# Antibody variants against ribosomal protein bS20

A lone histidine sat at the end of a short, partly hydrophobic loop, between helices rich in lysine and arginine. This was the site on the target, small ribosomal subunit protein bS20 from Desulforamulus reducens.

Target sequence: MPNIKSAIKRVEITKARTIRNASIKSAVKTAIRRYEEALAKADKEVAETALRNAMVAVDKAVTKGVLHKNAAARKKSRLTKRFNKIAG

Starting antibody Fv: VH: QITLKESGPTLVKPTQTLTLTCSFSGFSLSPGGIGVGWIRQPPGKALEWLALIEDDDDTYHTTSLKTRLTISKDTSKNQVVLTMTNMDPVDTATYYCARLIDIDGEGYDVADIWGQGTTVTVSS VL: ELVLTQPPSVSAAPGQKVTISCSGSSSYVDFYSISWYQQLPGTAPKLLIYDDNQRPSGIPDRFSGSKSGTSATLGITGLQTGDEADYYCGTEDDYTLATVFGGGTELTVL

Structure prediction before any mutation:
């Protein structure tokens, strides 16, 4: 059986991973909300910066195993299409 | 005020093609974040998501029926059309169209308004 | 492919509380929000809960939702005979990009 130190480390890693995943989900939602607010104001420069930040947040979620790459590609495509509609 | 209503044949023979129309009012598919999808329910069984058309014309279909389903829209008529080929008695179900919304960029997976449904029987 | 597992049936007396569980087969369910639908006999489903715990306008606060990891729970307090219905959870399958519903739970008010 694993020693007490090994068992404590597994519990701590699991708790930290759970907290990290909630933070990553929140960061993605926040980045997308800020982007949508900038689109609503038709502020192209602010929206373009918010778009890049949302792209980074989505990509980080994939890297951390919180979001599947297929879903990330769909999200990034939708964000870009919405930006192109207002930028045009 | 927001409504969706399914229309089409209620009886179809095996191998025939089913065409269902969803007529909706009180909203449009522009601007983004709003789509229309189809969900079916065989008698006494669970809901099964079939297909979605998004405001940007992207379409998605349940994997098991992908080769049999086509979904399209006519924005001038506020209509979405589902076509399902090669009908079989196991496809007997109530077919619902629904408005599917995208909350915070997660996906168009929230069906906030449903049509009343139309029952389609597939029998010889 | 994502599977959402619900108990086939639950029951409780009028005035009591009941909970209905929804368990996802994929760790990616943790990221996605869960919705709940009520289907009264002979009617179309109706959105009951979205975004894990939010109620649409017109849904009384005795209906509640929660989610922890890949498991979600619908709570109904003050049960009424009019609550007899089938209840479905729903979310996105991020592998296939399709919506998935649970198998449904039949609530009986005894």
């Amino acid at each position: 059986m694993p020693n007490i130190k090994s068992a404590i480390k597994r519990v701590e890693i699991t708790k930290a991973r759970t907290i990290r995943n909630a933070s990553i989900k929140s960061a993605v939602k926040t980045a997308i909300r800020r982007y949508e607010e900038a689109l609503a104001k038709a502020d192209k420069e602010v929206a373009e910066t918010a778009l890049r930040n949302a792209m980074v947040a989505v990509d980080k979620a994939v890297t951390k195993g919180v979001l599947h790459k297929n879903a990330a590609a769909r999200k990034k495509s939708r964000l870009t299409k919405r930006f192109n509609k207002i930028a045009g | 005020q927001i409504t969706l209503k399914e229309s089409g044949p209620t009886l179809v023979k095996p191998t025939q093609t089913l065409t269902l129309t969803c007529s909706f009012s009180g909203f449009s598919l522009s601007p983004g974040g709003i789509g229309v999808g189809w969900i079916r329910q065989p008698p006494g069984k669970a809901l099964e998501w079939l297909a979605l058309i998004e405001d940007d014309d992207d379409t998605y279909h349940t994997t098991s029926l992908k080769t049999r389903l086509t979904i399209s829209k006519d924005t001038s008529k506020n209509q979405v059309v589902l076509t399902m080929t090669n009908m079989d008695p196991v496809d007997t179900a109530t077919y619902y169209c629904a408005r599917l919304i995208d909350i915070d960029g997660e996906g168009y997976d929230v069906a906030d308004i449903w049509g009343q449904g139309t029952t389609v029987t597939v029998s010889s | 492919e994502l599977v959402l597992t619900q108990p086939p049936s639950v029951s409780a007396a009028p005035g009591q509380k009941v909970t209905i569980s929804c368990s996802g087969s994929s760790s990616y369910v943790d990221f996605y929000s869960i919705s709940w639908y009520q289907q009264l006999p002979g009617t179309a489903p109706k959105l009951l809960i979205y975004d894990d715990n939010q109620r649409p306008s017109g849904i009384p606060d005795r209906f509640s939702g929660s989610k922890s990891g890949t498991s979600a729970t619908l709570g109904i307090t003050g049960l009424q005979t009019g609550d007899e219905a089938d209840y479905y959870c729903g979310t996105e399958d991020d592998y296939t990009l399709a919506t998935v519903f649970g198998g449904g739970t039949e609530l009986t008010v005894l």

All structures and binding outcomes were computed, and none was measured at the bench. Residues were numbered sequentially along each chain, not by an antibody scheme.

At the start, light-chain Tyr28 and Phe31 lay against the target's Val66–His68 loop, while acidic residues from both chains met its basic helices. Each variant was built on, and compared with, the best design so far, called the template.

## Heavy-chain p.Glu106Arg + light-chain p.Phe31Thr + light-chain p.Tyr32Phe

Computed binding went down with these CDR-H3 and CDR-L1 changes, and no reliable pose emerged. Heavy-chain Glu106 had paired with target Lys29, which arginine might repel. Light-chain Phe31 had covered target Lys25, Val28, Val66 and Leu67, a large area for threonine, while light-chain Tyr32 had touched Leu67.

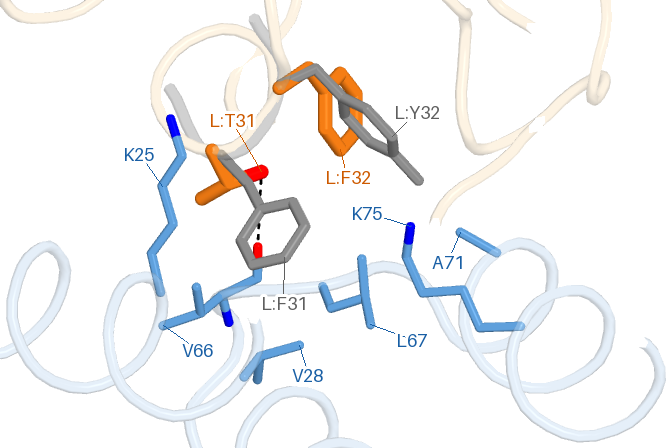
Light-chain p.Phe31Thr + p.Tyr32Phe near target Lys25, Val28, Val66 and Leu67, with old side chains gray, new ones orange and target residues blue. Throughout, dashed lines are the polar contacts of just the one model drawn; the text goes by what most predictions agree on, which may be fewer bonds.

## Light-chain p.Tyr28Arg + p.Asp94Tyr + p.Tyr95His

This CDR-L1 and CDR-L3 variant was expected to be a much weaker binder, and its placement was uncertain. The original residues had all rested against target His68, so replacing them together may have dismantled the surface around it.

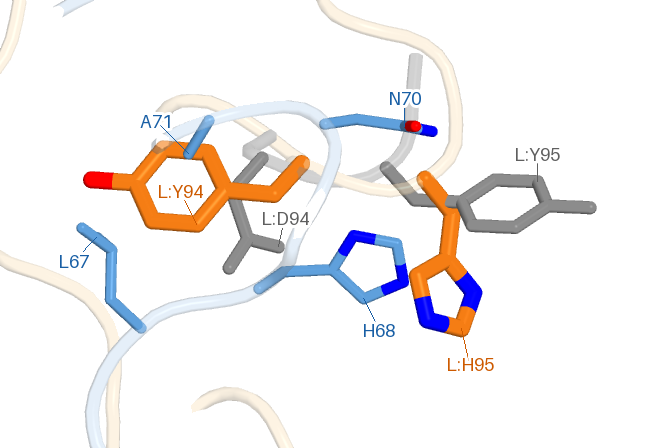
Light-chain p.Asp94Tyr + p.Tyr95His beside target His68, Asn70 and Ala71.

## Light-chain p.Ser33Glu

Glutamate at this CDR-L1 position left computed binding about level. It formed salt bridges with target Lys25 and Lys29, which serine had only grazed. However, heavy-chain Glu106 lost its bridge to Lys29 and its backbone hydrogen bond with target Lys75, so gains and losses may have cancelled.

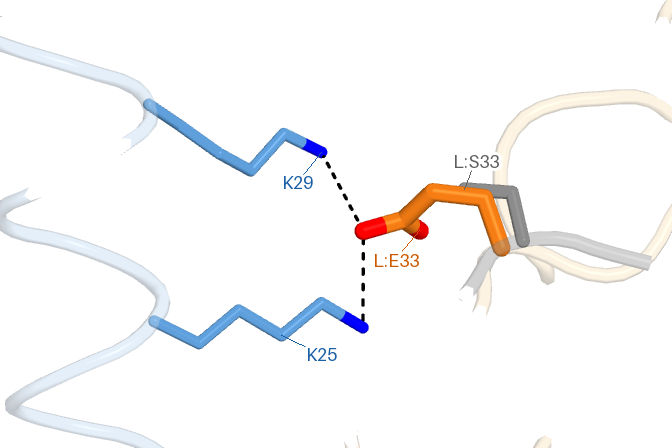
Light-chain p.Ser33Glu with target Lys25 and Lys29.

## Light-chain p.Tyr32Gly

Removing this CDR-L1 ring was predicted to be helpful, and the variant became the template. Packing against target Leu67 gave way to a backbone hydrogen bond with target Lys25. Heavy-chain Tyr60 gained a hydrogen bond to target Arg74, while heavy-chain Glu106 lost its bond with target Lys75. Small, flexible glycine perhaps let the loop settle closer.

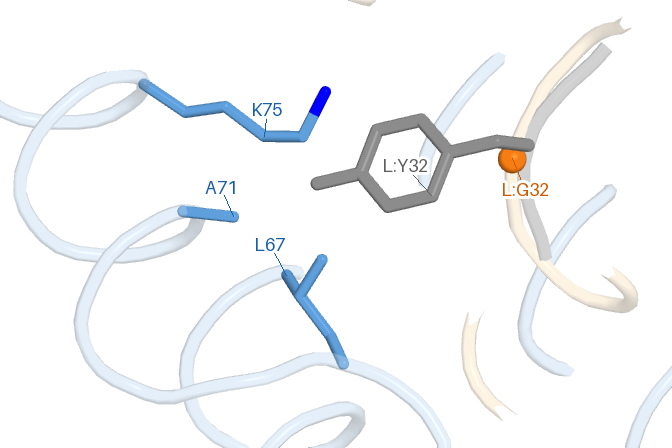
Light-chain p.Tyr32Gly near target Leu67, Ala71 and Lys75.

## Heavy-chain p.Glu54Asp

Shortening this CDR-H2 acid was predicted to be harmless, though not kept. Glutamate had bridged target Arg74 and Arg78, whereas aspartate scarcely reached Arg78. Heavy-chain Asp56 switched from target Lys81 to Lys85, suggesting that this basic surface offered alternative partners.

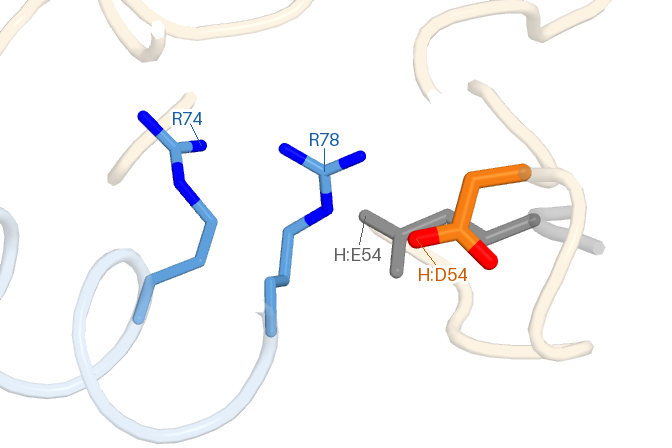
Heavy-chain p.Glu54Asp with target Arg74 and Arg78.

## Heavy-chain p.Gly33Asp + heavy-chain p.Asp104Glu + light-chain p.Leu97Glu

Computed binding fell sharply with these acids, leaving no dependable pose. Heavy-chain Gly33 had skimmed target Arg82, and heavy-chain Asp104 had paired with target Arg33 near the like-charged Glu36. Light-chain Leu97, in CDR-L3, had packed against target Ala71 and Arg74. Putting a charge there may have been costly, but that change was never isolated.

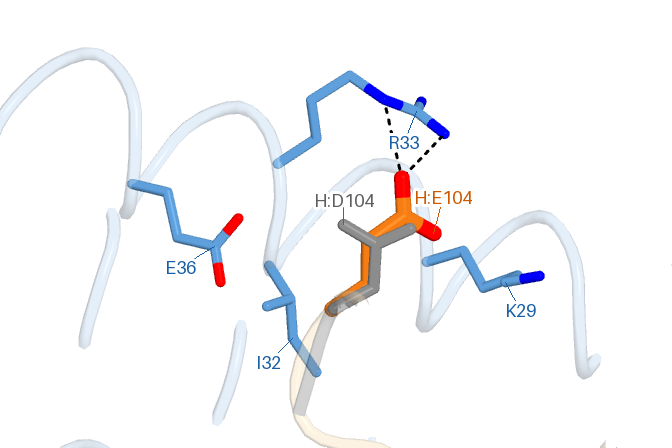
Heavy-chain p.Asp104Glu near target Lys29, Arg33 and Glu36.

## Heavy-chain p.Glu54Asp + heavy-chain p.Tyr60Phe + light-chain p.Asp51Asn

These conservative CDR-H2 and CDR-L2 changes hardly moved computed binding. Heavy-chain position 54 lost its arginine partners, and heavy-chain Phe60, lacking a hydroxyl, only brushed target Arg74. Light-chain Asn51 met target Lys29 through a hydrogen bond instead of a salt bridge. The original contacts therefore seemed dispensable.

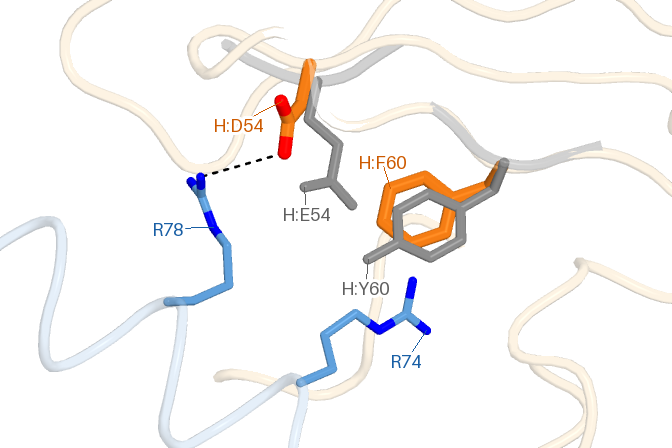
Heavy-chain p.Glu54Asp + p.Tyr60Phe beside target Arg74 and Arg78.

## Heavy-chain p.Asp104Trp + heavy-chain p.Gly105Phe + light-chain p.Leu97Trp

Large rings at these CDR-H3 and CDR-L3 positions were predicted to be very harmful. The replaced residues had supplied, respectively, a salt bridge to target Arg33, a backbone hydrogen bond with Lys75, and packing against Ala71 and Arg74. Crowding was plausible, although no trustworthy pose showed it.

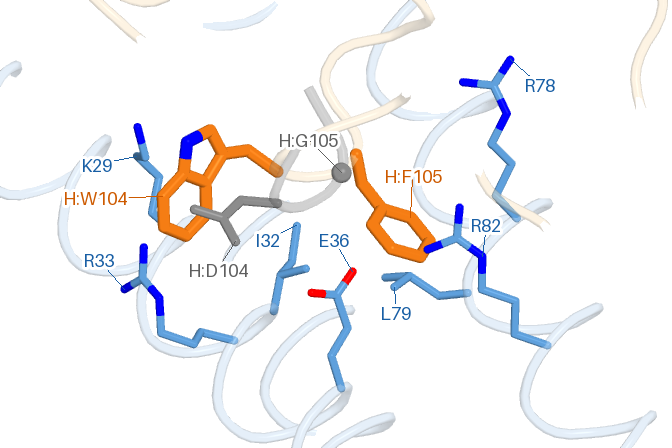
Heavy-chain p.Asp104Trp + p.Gly105Phe, laid onto the template's pose, near target Lys29, Arg33, Arg78 and Arg82.

## Heavy-chain p.Glu106Leu + heavy-chain p.Tyr108Gly + light-chain p.Tyr28Asp

Computed binding went up greatly, making this variant the template. In heavy-chain CDR-H3, Glu106 had by then only grazed the target, whereas leucine packed against target Lys25 and Val28. Its hydrocarbon plausibly suited the valine and the lysine's nonpolar stem.

Heavy-chain Tyr108 had leaned on target Arg78, and its removal perhaps made room for heavy-chain Asp102 and Asp109, which now bridged that arginine. Light-chain Asp28 lost tyrosine's hold on the target loop. The individual contributions could not be separated here.

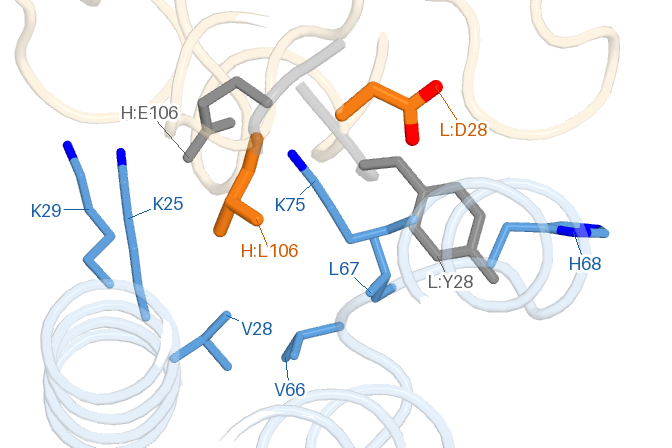
Heavy-chain p.Glu106Leu + light-chain p.Tyr28Asp with target Lys25, Val28 and Val66–His68.

## Heavy-chain p.Gly32Trp

Tryptophan at this CDR-H1 position was expected to give a weaker binder. It packed against target Arg82, where glycine had lightly touched Arg78, Lys81 and Arg82. Neighbours gained contacts with target Lys85, but heavy-chain Pro31 came off Lys81, suggesting an unfavorable loop shift.

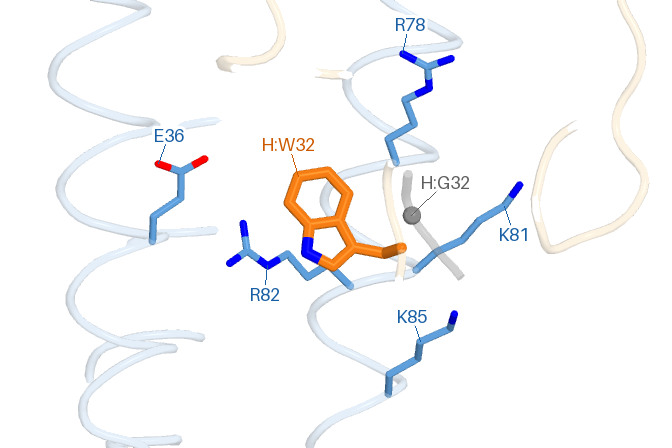
Heavy-chain p.Gly32Trp among target Arg78, Lys81, Arg82 and Lys85.

## Heavy-chain p.Gly32Glu + heavy-chain p.Asp56Gln + light-chain p.Asp51Gln

Together these changes lowered computed binding. Heavy-chain Glu32 packed along the target helix and bridged its Lys85, but heavy-chain Pro31 again left target Lys81. The neutral glutamines also gave up salt bridges, heavy-chain 56 with Lys81 and light-chain 51 with target Lys29. Those losses may have outweighed the gains.

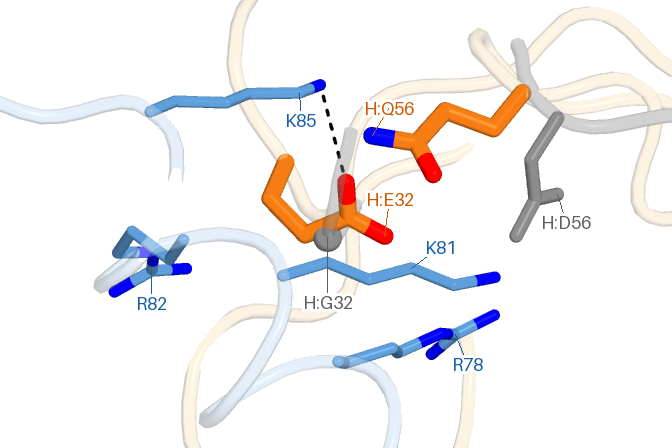
Heavy-chain p.Gly32Glu + p.Asp56Gln near target Lys81, Arg82 and Lys85.

## Heavy-chain p.Asp58Gly + heavy-chain p.Ile103Asp + light-chain p.Asp94Ser

This combination was predicted to be neutral. Heavy-chain position 58 lost its bridge to target Lys81, and heavy-chain 103 had no stable contact before or after. Light-chain Ser94 kept the backbone hydrogen bond with target Ala71, though not the packing. New heavy-chain contacts with target Arg82 possibly compensated.

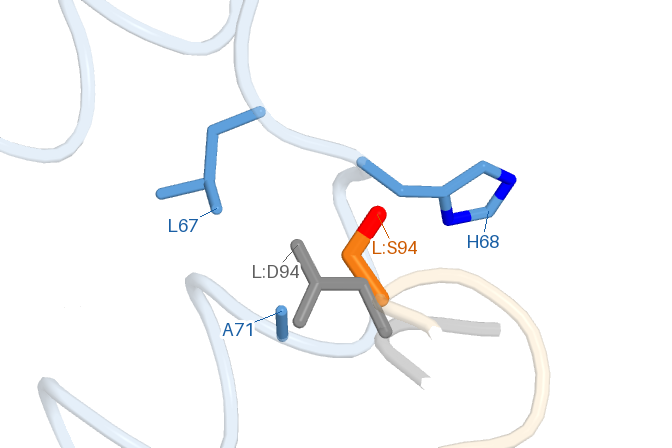
Light-chain p.Asp94Ser beside target Leu67, His68 and Ala71.

## Heavy-chain p.Gly32Glu + heavy-chain p.Asp104Tyr + light-chain p.Asp51Trp

A far weaker binder was predicted from these changes. Heavy-chain Glu32 lay against target Lys81 and Lys85, while heavy-chain 104 remained marginal. Light-chain Trp51 forfeited the bridge to target Lys29, and light-chain Phe31 lost its packing with target Ile24 and hydrogen bond with Lys25. With heavy-chain Pro31 also off Lys81, the disturbance appeared to involve both chains.

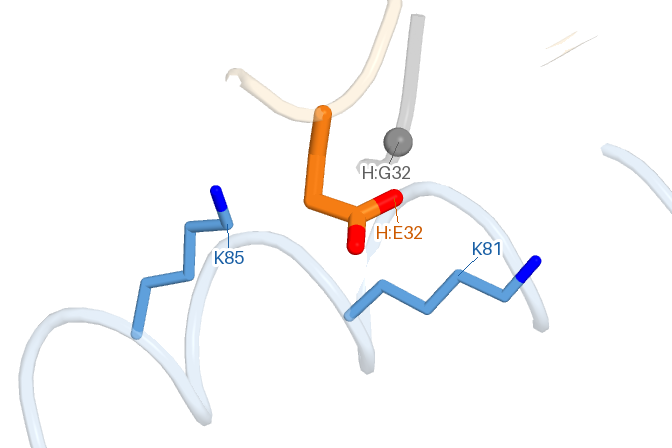
Heavy-chain p.Gly32Glu near target Lys81 and Lys85, with the old binder laid onto the new pose.

## Light-chain p.Asp28Tyr

Restoring this CDR-L1 tyrosine raised computed binding, and it was carried forward. Where aspartate had made no lasting contact, the ring covered target Val66, Leu67 and His68. Light-chain Asp94 also regained its packing and hydrogen bond with His68. The earlier gain accompanying p.Tyr28Asp thus probably came from one or both heavy-chain changes.

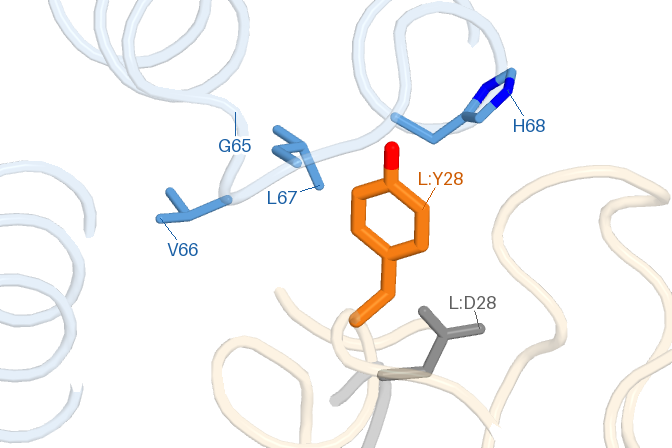
Light-chain p.Asp28Tyr against target Gly65, Val66, Leu67 and His68.

## Light-chain p.Phe31Trp

Enlarging this CDR-L1 ring was predicted to be harmful. Tryptophan kept phenylalanine's contacts with target Ile24, Lys25, Ala61, Val66 and Leu67, and added Val28. Yet light-chain Asp94 lost its hydrogen bond to the backbone of target His68, so the extra bulk may have disturbed the neighbouring fit.

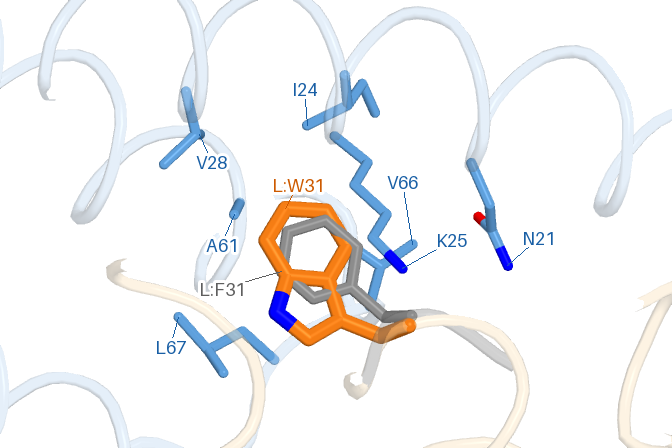
Light-chain p.Phe31Trp among target Ile24, Lys25, Val28, Ala61, Val66 and Leu67.

## Heavy-chain p.Gly33Trp + heavy-chain p.Asp58Glu + light-chain p.Ser33Gln

Computed binding stayed about the same, and the template stood. Heavy-chain Trp33 rested on target Arg82, which glycine had hardly reached, and heavy-chain Glu58 preserved the bridge to target Lys81. Light-chain Gln33, like serine, made only glancing contact. These positions seemed to tolerate bulk without rewarding it.

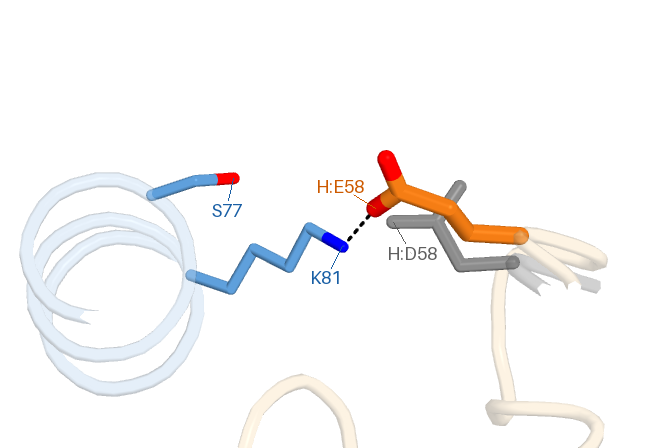
Heavy-chain p.Asp58Glu beside target Ser77 and Lys81.

## The resulting design and what the predictions favored

The best design carried heavy-chain p.Glu106Leu + heavy-chain p.Tyr108Gly + light-chain p.Tyr32Gly. It had a confidently modelled interface and was expected to be a much stronger binder than the start.

Final sequence: VH: QITLKESGPTLVKPTQTLTLTCSFSGFSLSPGGIGVGWIRQPPGKALEWLALIEDDDDTYHTTSLKTRLTISKDTSKNQVVLTMTNMDPVDTATYYCARLIDIDGLGGDVADIWGQGTTVTVSS VL: ELVLTQPPSVSAAPGQKVTISCSGSSSYVDFGSISWYQQLPGTAPKLLIYDDNQRPSGIPDRFSGSKSGTSATLGITGLQTGDEADYYCGTEDDYTLATVFGGGTELTVL

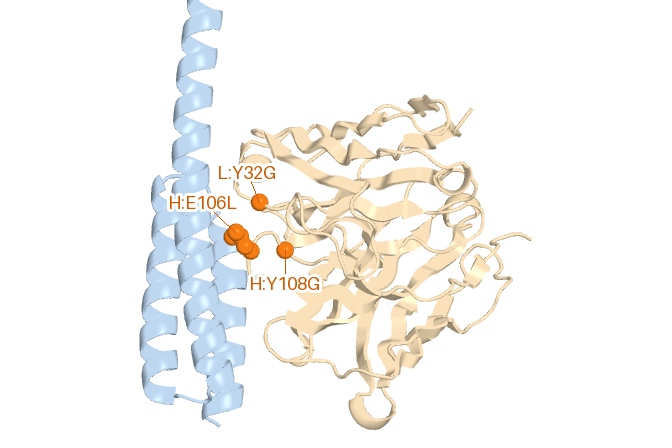
The whole final complex, with the target pale blue, the binder pale orange and side chains differing from the start as orange spheres.

Around the target's Val66–His68 loop, the predictions favored light-chain tyrosine at 28, phenylalanine over tryptophan at 31, and glycine at 32. Light-chain Tyr95 and Leu97 extended this packing toward target Arg74, though they were changed only in groups. In heavy-chain CDR-H3, leucine at 106 and glycine at 108 were favored as a pair.

Acids met the surrounding positive charge: heavy-chain Asp102 and Asp109 at target Arg78, heavy-chain Asp56 at target Lys81, and light-chain Asp51 and Asp52 at target Lys29 and Lys25. Heavy-chain 54 and 58 were forgiving, and extra salt bridges did not reliably raise computed binding. The predictions argued against tryptophan or glutamate in place of heavy-chain Gly32 and, from combined changes only, against bulky rings at heavy-chain 104 and 105 or light-chain 51 and 97.